# Designing a helical minibinder against Cas2

A tyrosine just one residue from the N-terminus marks this site, a patch of β-strands and neighboring loops. The target is the CRISPR-associated endoribonuclease Cas2 from Thermoactinomycetaceae, and the binder is a 78-residue miniprotein that meets it mainly through helices 1 and 4. All structures here are predicted, and every verdict on binding comes from scoring those models, not from experiment.

Target sequence: MYVVGVYDINVKRVAKVKKIFQRYMFWMQNSTFEGSLTQAQLRELKNALKLVTNPKEDHIIFYIIRNEDVVKKEVIGDHHQDPSNIL

Starting binder: QLEALIRRAVRLLVNHPDEAEAAAEEFARRVGEKDRKKVESRFRKALKAKRSGASADEFLEDLVYFMYALRKAIKAAQ

Computed backbone of the complex, before any changes:
């Protein structure tokens, strides 16, 4: 499946988050990554990110295309926010 | 190489939308004739969203559709 990840992470945690994304995906610009992942790899990525983020302060949005030409969103964090870091 | 092209296209749409028409020719050279219309259509949709002041979420969703179409078309041309 094709995945784009956008994050807004507190500066004290952002370096760890970037390193975790880099294990699975390619950096685009700002806090945005893209890549092709299996379902198992996406689960691994999300679990690793949850271990190092604070859901009250940190937000991650995944835009996912599986086998259809349809984007689905999946979110880590307590608040829904528009992504600002690619823009 | 593929990731670099996608990254360049995204940076152009985000940072220099008024130069987008010239960039379409560069992307067209990377894709086969069969896929060119779909790639251009997705590029123009993302560009329209950016220029019309659409929400960041709407623009990013259109951008992801473009990135996916471009990625597939380039792989098919190889």
């Amino acid at each position: 499946m094709y995945v784009v990840g956008v994050y807004d992470i507190n500066v004290k945690r952002v370096a760890k988050v970037k390193k975790i994304f880099q294990r699975y995906m390619f950096w685009m610009q700002n806090s945005t990554f893209e890549g092709s992942l299996t379902q198992a790899q996406l689960r691994e990525l999300k679990n690793a990110l949850k271990l190092v983020t604070n859901p009250k302060e940190d937000h991650i949005i995944f835009y996912i295309i599986r086998n259809e030409d349809v984007v689905k969103k999946e979110v880590i964090g307590d608040h829904h926010q528009d992504p600002s870091n690619i823009l | 190489q593929l990731e670099a092209l996608i990254r360049r296209a995204v940076r152009l749409l985000v940072n220099h939308p008024d130069e987008a028409e010239a960039a379409a020719e560069e992307f067209a050279r990377r894709v086969g004739e069969k896929d060119r219309k779909k790639v251009e259509s997705r590029f123009r949709k993302a560009l329209k969203a950016k220029r019309s002041g659409a929400s960041a979420d709407e623009f990013l969703e259109d951008l992801v559709y473009f990135m996916y179409a471009l990625r597939k078309a380039i792989k098919a041309a190889q």

Each mutant is made from, and compared with, the working design, the best found up to that point. Edited residues always belong to the binder, and the residues they contact belong to the target.

## Helices 1 and 4 across the sheet

Mutant 1 combines Ser55→Ala, Ala56→Met, Tyr65→Gln and Met67→Glu. Ser55 grazes Asp82, Ala56 rests on Pro83, Tyr65 lies along Asp69 to Val71, and Met67 covers Tyr2, Val4, Met28 and Glu34. The set is predicted to be severely damaging, and no reliable pose emerges. One suspect is the new carboxylate at 67, placed among nonpolar groups and beside the target's Glu34.

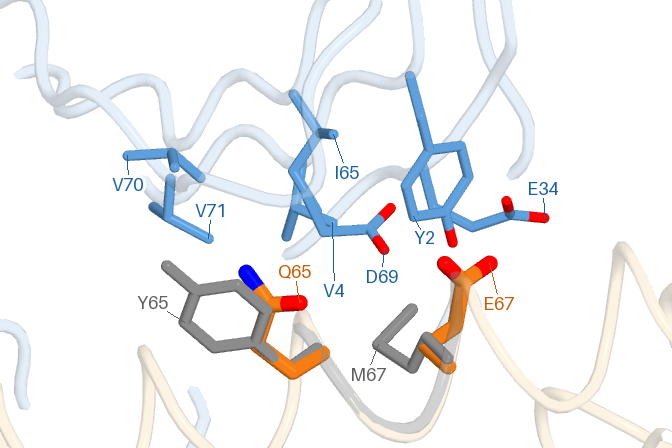
Met67→Glu and Tyr65→Gln, laid onto the earlier pose near target Tyr2, Glu34 and Val71, with old side chains gray, new ones orange and target residues blue. Only one of the repeated predictions is pictured each time, with dashes for its possible hydrogen bonds; the text counts only contacts that most of the models share.

Mutant 2 carries Glu3→Arg, Ala56→Trp, Glu61→Val and Arg71→Asn. Glu3 touches Phe26 near the like-charged Glu34, Ala56 meets Pro83, Glu61 brushes Tyr63 and Val71, and Arg71 contacts Tyr2, Glu34 and Ser36. The score hardly moves, and the edits are not kept. Trp56 reaches Ser84 and Leu87, and Val61 packs more closely, perhaps offsetting the salt bridge to Glu34 that Asn71 gives up.

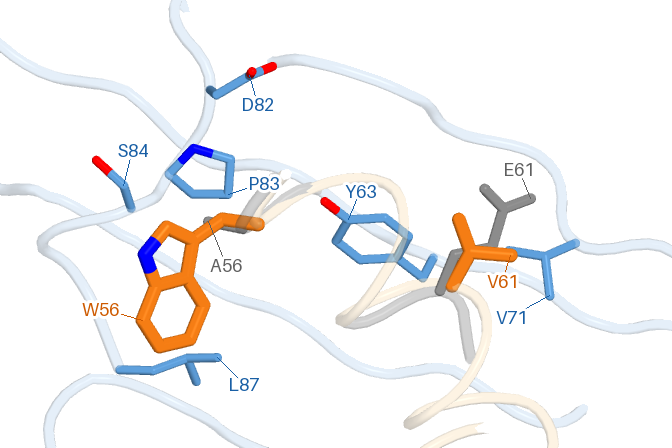
Ala56→Trp and Glu61→Val beside target Tyr63, Val71, Ser84 and Leu87.

Mutant 3 introduces Arg7→Lys, Val14→Thr, Leu60→Met and Glu61→Gln. The original residues touch, in order, Met28; Leu87; Val6, Tyr63, Pro83 and Ile86; and, faintly, Tyr63 and Val71. The calculation favors this mutant, which becomes the working design. Lys7 hydrogen-bonds to the Trp27 backbone and Thr14 to Gln29, while Met60 and Gln61 pack against Tyr63. The added polar contacts may help, though no edit can be credited alone.

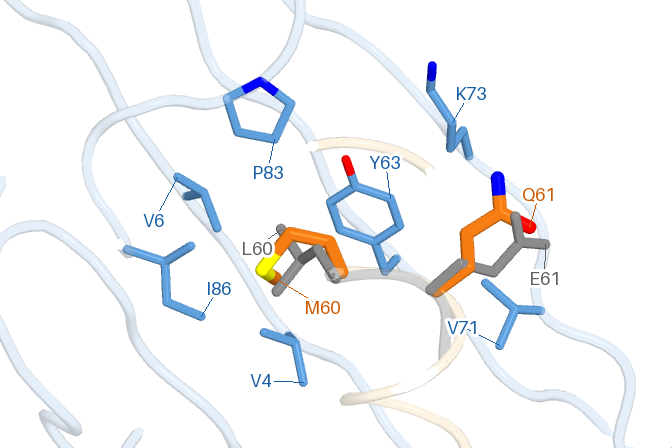
Leu60→Met and Glu61→Gln near target Val6, Tyr63, Pro83 and Ile86.

## The surface around Met28

Mutant 4 has a single edit, Ile6→Phe, at a position that leans on Met28. It is predicted to be advantageous and is carried forward. The ring keeps Met28 and extends to Glu34, probably covering surface that the shorter isoleucine leaves open.

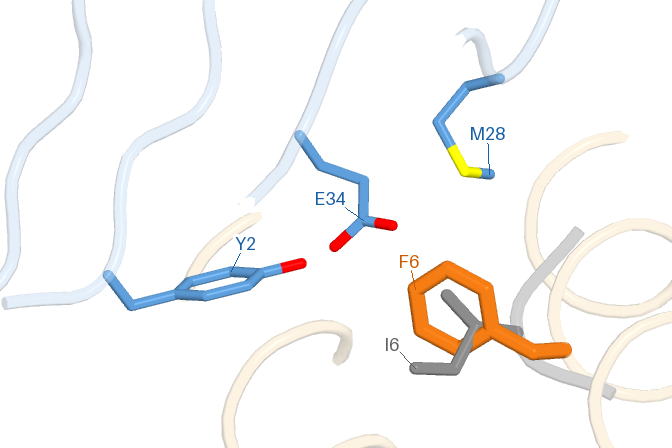
Ile6→Phe with target Tyr2, Met28 and Glu34.

One helical turn along, mutant 5 makes Val10→Trp, replacing another neighbor of Met28. It scores below the working design. The indole reaches Val4, Met28, Gln29 and Thr32, but the binder's Phe6 loses Met28 and Glu34, and its Met67 loses Val4. Bulk here appears to displace packing that is already in place.

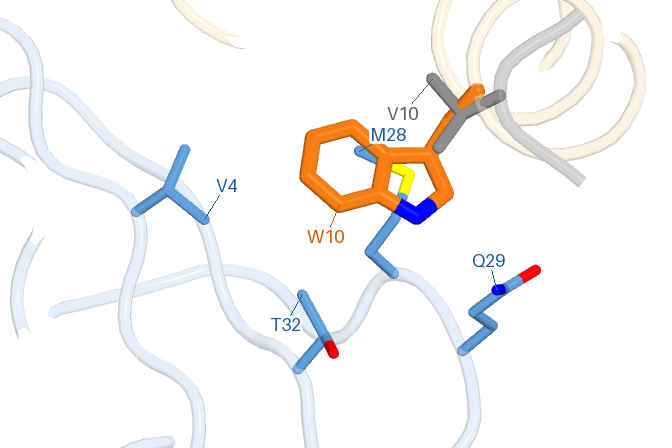
Val10→Trp among target Val4, Met28, Gln29 and Thr32.

## The strand face and the Asp69 loop

Mutant 6 joins Phe6→Leu, Asp57→Glu and Val64→Phe. Phe6 covers Met28 and Glu34, Asp57 bonds to Tyr63 and Lys73, and Val64 sits among Val4, Tyr63, Ile65 and Val71. The calculation strongly disfavors the combination. Leu6 only skims its partners, Glu57 holds no lasting contact, and Phe64 retains just Val4 and Tyr63. A ring at 64 may prop helix 4 away from the sheet.

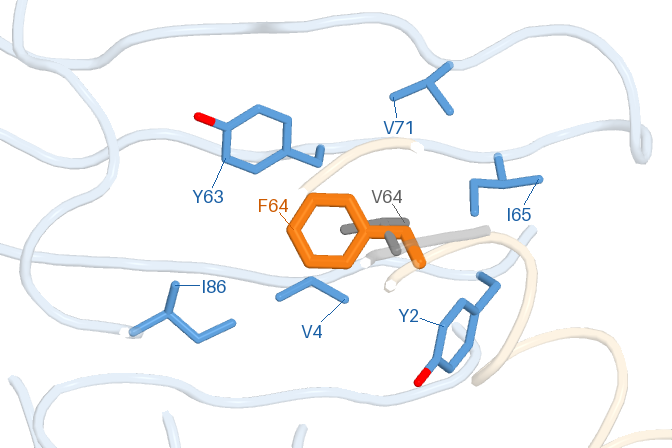
Val64→Phe facing target Val4, Tyr63, Ile65 and Val71.

In mutant 7 the edits are Phe6→His, Lys7→Glu, Thr14→Val and Tyr65→Gln. They replace packing on Met28 and Glu34, hydrogen bonds to the Trp27 backbone and Gln29, and a tyrosine bonded to the backbone of Asp69 and Val71. The result is inferior by the score. His6 makes only glancing contact and Glu7 none, while Val14 returns to Leu87 and Gln65 keeps the Asp69 bond. A looser hold on Met28 is a plausible cause.

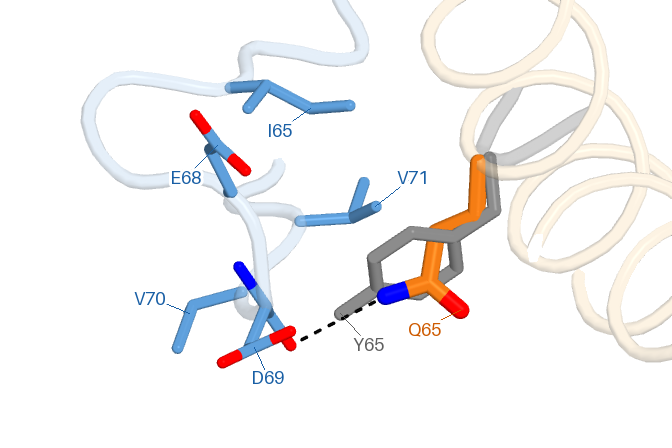
Tyr65→Gln alongside target Asp69, Val70 and Val71.

Mutant 8 brings Phe6→Tyr, Lys7→Arg, Thr14→Val and Ala56→Phe, altering the same helix 1 contacts and the one with Pro83. The set is predicted to be neutral and is not adopted. Tyr6 preserves the ring's packing and bonds to Tyr2, Arg7 bonds to the Trp27 and Met28 backbone, Val14 meets Leu87, and Phe56 lies on Asp82, Pro83 and Ile86. An aromatic at 6 and a cation at 7 seem to conserve what matters.

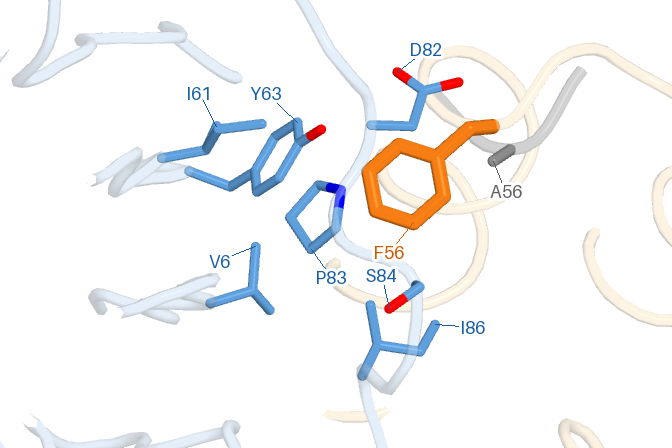
Ala56→Phe next to target Asp82, Pro83 and Ile86.

Mutant 9 consists of Lys7→Glu, Met60→Phe and Arg71→Gln. Lys7 engages Trp27 and Met28, Met60 packs on Tyr63 and Leu87, and Arg71 lies on Tyr2 while pairing with Glu34. This mutant scores far below the working design. Phe60 adds Val6 and Pro83, but Glu7 disengages, Gln71 keeps only faint contacts, and the binder's Phe6 leaves Met28. Since mutant 2 tolerates losing the salt bridge, that loss alone is an unlikely explanation.

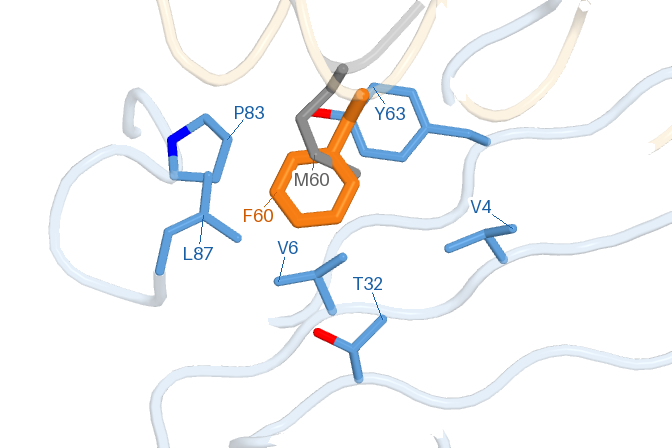
Met60→Phe near target Val6, Tyr63, Pro83 and Leu87.

Mutant 10 applies Arg11→Met, Phe59→Trp and Tyr65→His. Arg11 grazes Gln29, Phe59 rests on Leu87, and Tyr65 follows the loop from Asp69 to Val71. The edits are predicted to be highly deleterious, and the binder docks differently. Met11 finds Met28, but neither Trp59 nor His65 stays in touch with the target. The contacts do not reveal which edit causes the shift.

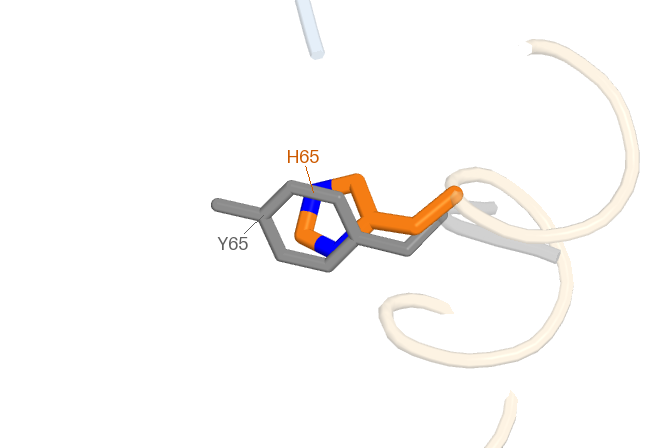
Tyr65→His, with the old binder laid onto the new pose and no target residue near enough to draw.

## Tyr2 and the flanks of the site

Mutant 11 changes only Tyr68→Asn, where the binder's ring packs against Tyr2 and Ile65. The edit is predicted to be very damaging. Asn68 hydrogen-bonds to the target's Asp69 and Glu68 backbone, but the packing disappears, as does the binder's Arg71 salt bridge to Glu34. Exposed hydrogen bonds, which compete with water, seem a poor exchange for a buried aromatic surface.

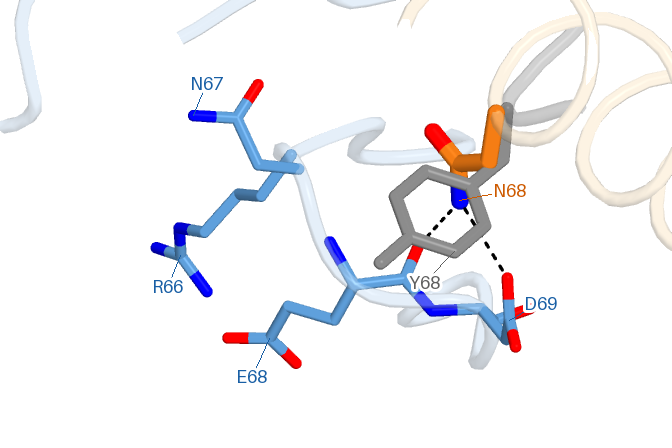
Tyr68→Asn by target Arg66 to Asp69, with the old binder laid onto the new pose.

Mutant 12 groups Lys7→Arg, Ala56→Arg, Asp57→Glu and Met60→Ile. The outgoing residues contact Trp27 and Met28; Pro83; Tyr63 and Lys73; and Tyr63 and Leu87. The calculation disfavors it. Those partners are mostly retained, and Arg56 adds backbone bonds to Pro83, Ser84 and Ile86. Glu57 now approaches the like-charged Asp82, but the contacts otherwise offer little explanation.

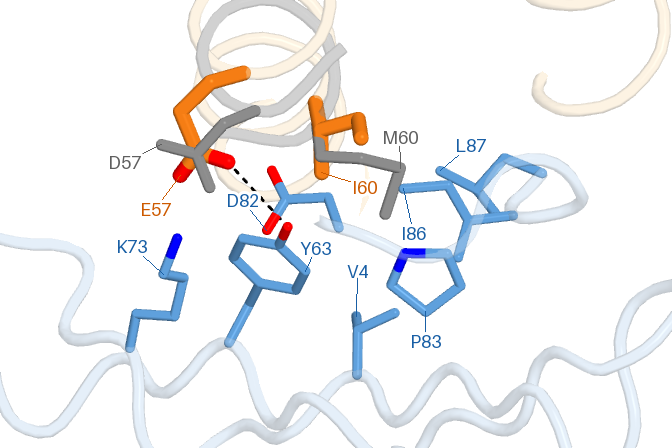
Asp57→Glu and Met60→Ile near target Tyr63, Lys73, Asp82 and Leu87.

Mutant 13 contains Val10→Tyr, Asn15→His, Ala56→Glu and Arg71→Tyr. Val10 touches Met28, Asn15 skims Gln29, Ala56 meets Pro83, and Arg71 holds Tyr2 and Glu34. By the score it is greatly inferior. Tyr10 spreads onto Gln29, which loses its bond to the binder's Thr14, and His15 remains marginal. Glu56 finds no partner and Tyr71 keeps only Tyr2. Crowding at 10 may again contribute.

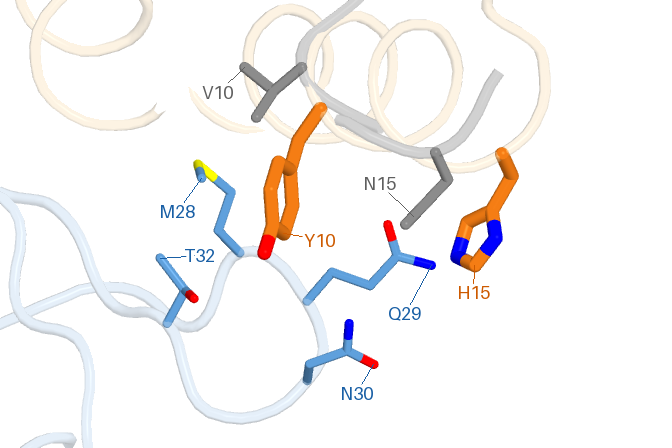
Val10→Tyr and Asn15→His beside target Met28 and Gln29.

Mutant 14 makes Ala56→Phe, Tyr65→Arg and Leu70→Met. Ala56 sits on Pro83, Tyr65 runs along Asp69 to Val71, and Leu70 has no regular partner. The combination is predicted to be beneficial and becomes the working design. Phe56 packs on Val6 and Leu87, Arg65 keeps the Asp69 backbone bond and Val71 packing, and Met70 stays clear of the target. Added hydrophobic burial and a positive charge near an acidic loop could both help. Phe56 also appears in the neutral mutant 8, where it lies differently, so its value may depend on context.

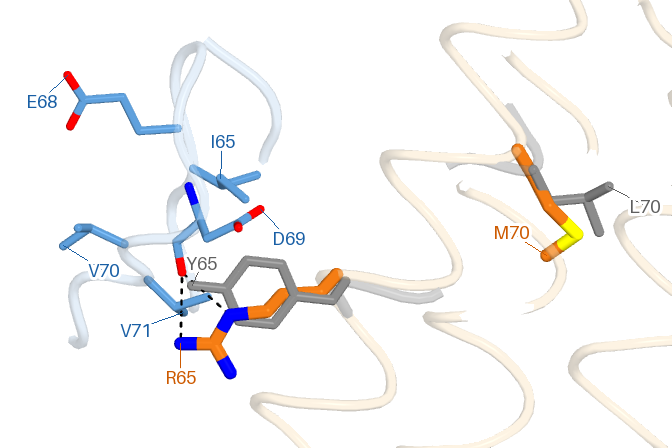
Tyr65→Arg and Leu70→Met, shown with target Glu68, Asp69 and Val71.

Mutant 15 tries Phe6→Leu, Arg11→Lys, Phe56→Asp and Gln61→Arg. Phe6 spans Met28 and Glu34, Arg11 engages the Met28 backbone and Gln29, Phe56 covers Val6 and Leu87, and Gln61 touches Tyr63 and Val71. It scores below the working design. Lys11 bonds to Gln29 through its backbone and Arg61 to the Val71 backbone, but Leu6 gives up Glu34 and Asp56 makes no stable contact. The lost aromatic packing probably outweighs these gains.

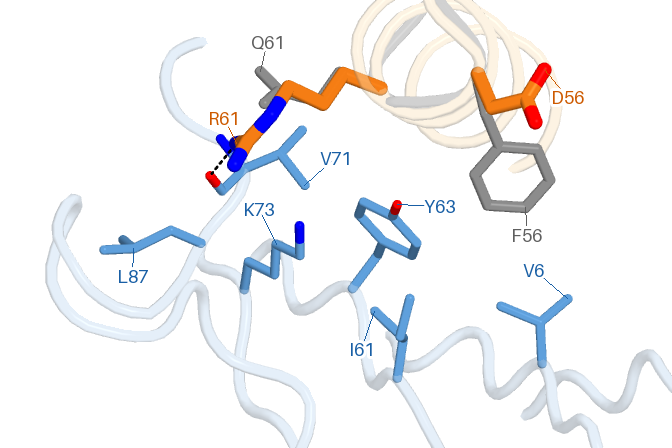
Phe56→Asp and Gln61→Arg near target Val6, Tyr63, Val71 and Leu87.

Mutant 16 combines Lys7→Leu, Tyr68→Ile and Arg71→Asp. Lys7 lies on Met28, Tyr68 on Tyr2, Ile65 and Asn67, and Arg71 on Tyr2 and Glu34. The calculation heavily disfavors it and yields no trustworthy pose. Removing the ring at 68 while pointing an acid toward the target's Glu34 may undo this end of the interface.

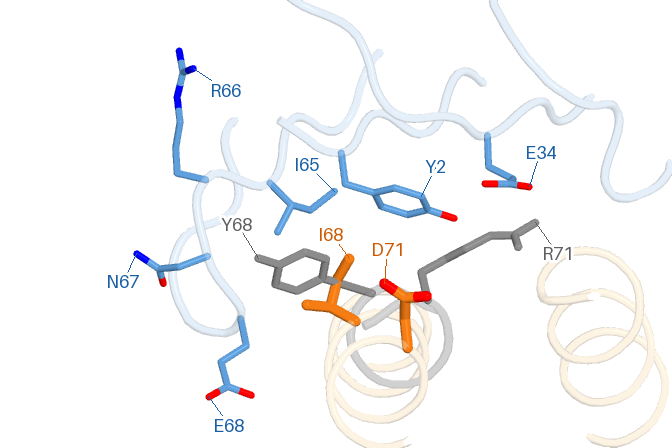
Tyr68→Ile and Arg71→Asp with target Tyr2, Glu34 and Ile65.

## The sheet center and the Gln29 edge

Mutant 17 carries Arg11→Ala, Ser55→Val, Phe56→Met and Val64→Leu. Arg11 contacts Met28 and Gln29, Ser55 is free, Phe56 packs on Val6 and Leu87, and Val64 on Val4 and Tyr63. A sharply deleterious effect is predicted. Ala11 scarcely reaches Gln29, Val55 remains free, and Met56 shifts toward Asp82 and Pro83. Leu64 touches more of the sheet, yet the binder's Gln61 loses Tyr63, suggesting that extra bulk at 64 disturbs the fit.

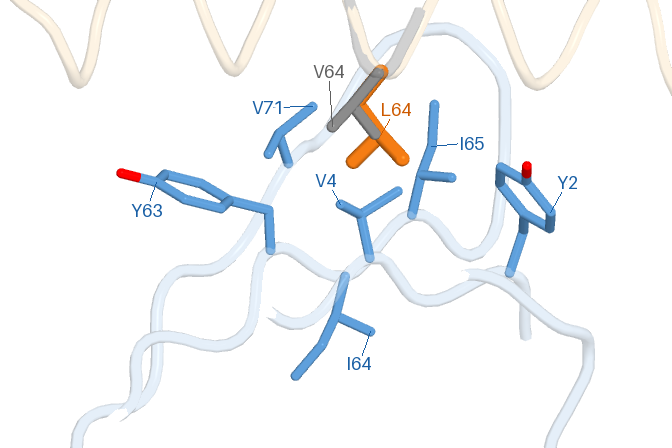
Val64→Leu over target Tyr2, Val4, Tyr63, Ile65 and Val71.

Mutant 18 introduces Phe6→Leu, Ser55→Met, Arg65→Tyr and Tyr68→Val. Phe6 covers Met28 and Glu34, Ser55 has no partner, Arg65 holds Asp69 and Val71, and Tyr68 meets Tyr2, Ile65 and Asn67. The mutant is inferior by the score. Tyr65 regains its Val71 backbone bond and Met55 touches nothing, while Leu6 keeps only Met28 and Val68 only Tyr2. The smaller side chains likely cover too little surface.

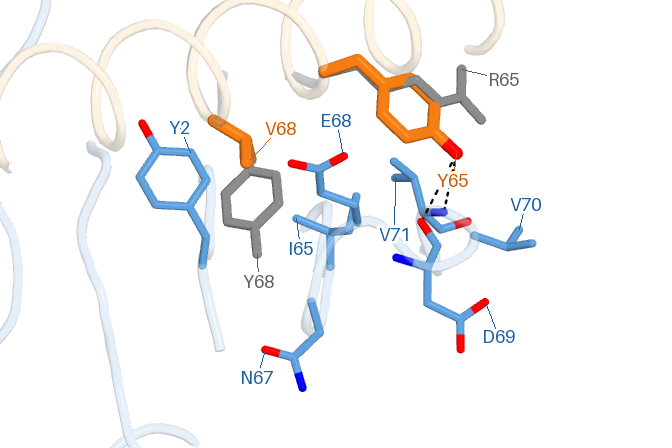
Arg65→Tyr and Tyr68→Val near target Tyr2, Ile65, Asp69 and Val71.

Mutant 19 makes the single edit Asn15→Asp, at a residue that hydrogen-bonds to Gln29. It is predicted to be damaging. Asp15 loses that contact, and the binder's Arg11 releases the Met28 backbone. The shape is nearly unchanged, so the likely cause is the added charge or the loss of the amide's hydrogen-bond donor.

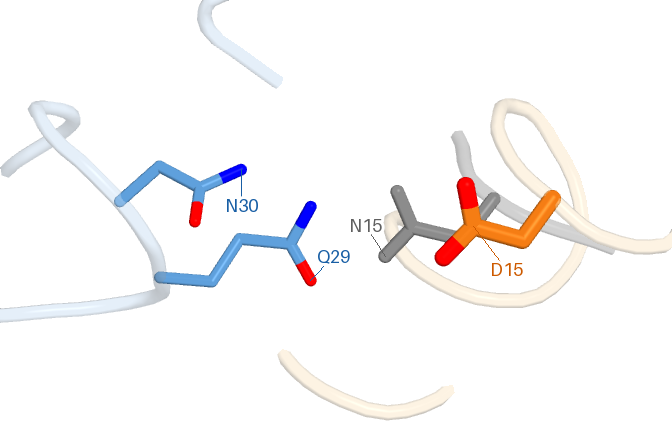
Asn15→Asp beside target Gln29 and Asn30.

## The complex as a whole

The best design is mutant 14, which scores far above the start and has a confidently predicted interface. It accumulates Ile6→Phe, Arg7→Lys, Val14→Thr, Ala56→Phe, Leu60→Met, Glu61→Gln, Tyr65→Arg and Leu70→Met.

Final binder: QLEALFKRAVRLLTNHPDEAEAAAEEFARRVGEKDRKKVESRFRKALKAKRSGASFDEFMQDLVRFMYAMRKAIKAAQ

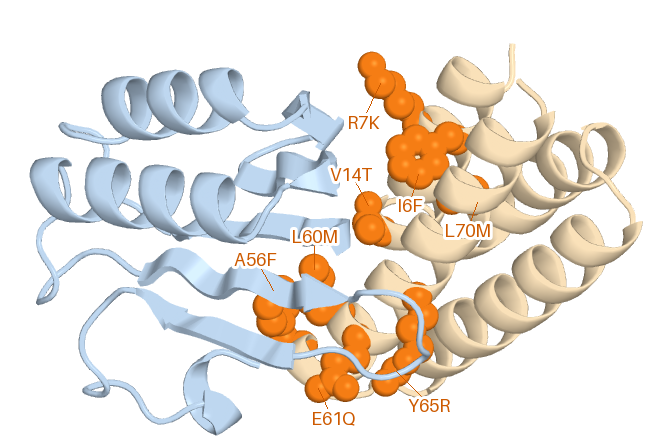
The final complex, with the target pale blue, the binder pale orange and side chains that differ from the start as orange spheres.

The predictions favor a binder that lays helix 4 over the target's Tyr2, Val4, Tyr63 and Ile65, with helix 1 covering Met28 and Gln29. Single edits give the clearest guidance on the binder: an aromatic ring at 6 against Met28 and Glu34, a compact valine at 10, tyrosine at 68 against Tyr2 and Ile65, and a neutral amide at 15 for Gln29.

Grouped edits give more tentative guidance. They favor a small valine at 64, methionine at 60 and 67, phenylalanine at 56 toward the target's Val6 and Leu87, and aspartate at 57 for its Tyr63 and Lys73. Lysine or arginine suits 7, and arginine suits 65 and 71, beside the target's Asp69 and Glu34 respectively. The calculations argue against extra bulk at 10 or 64, smaller replacements for the rings at 6 and 68, and acidic side chains at 7, 15, 56, 67 or 71.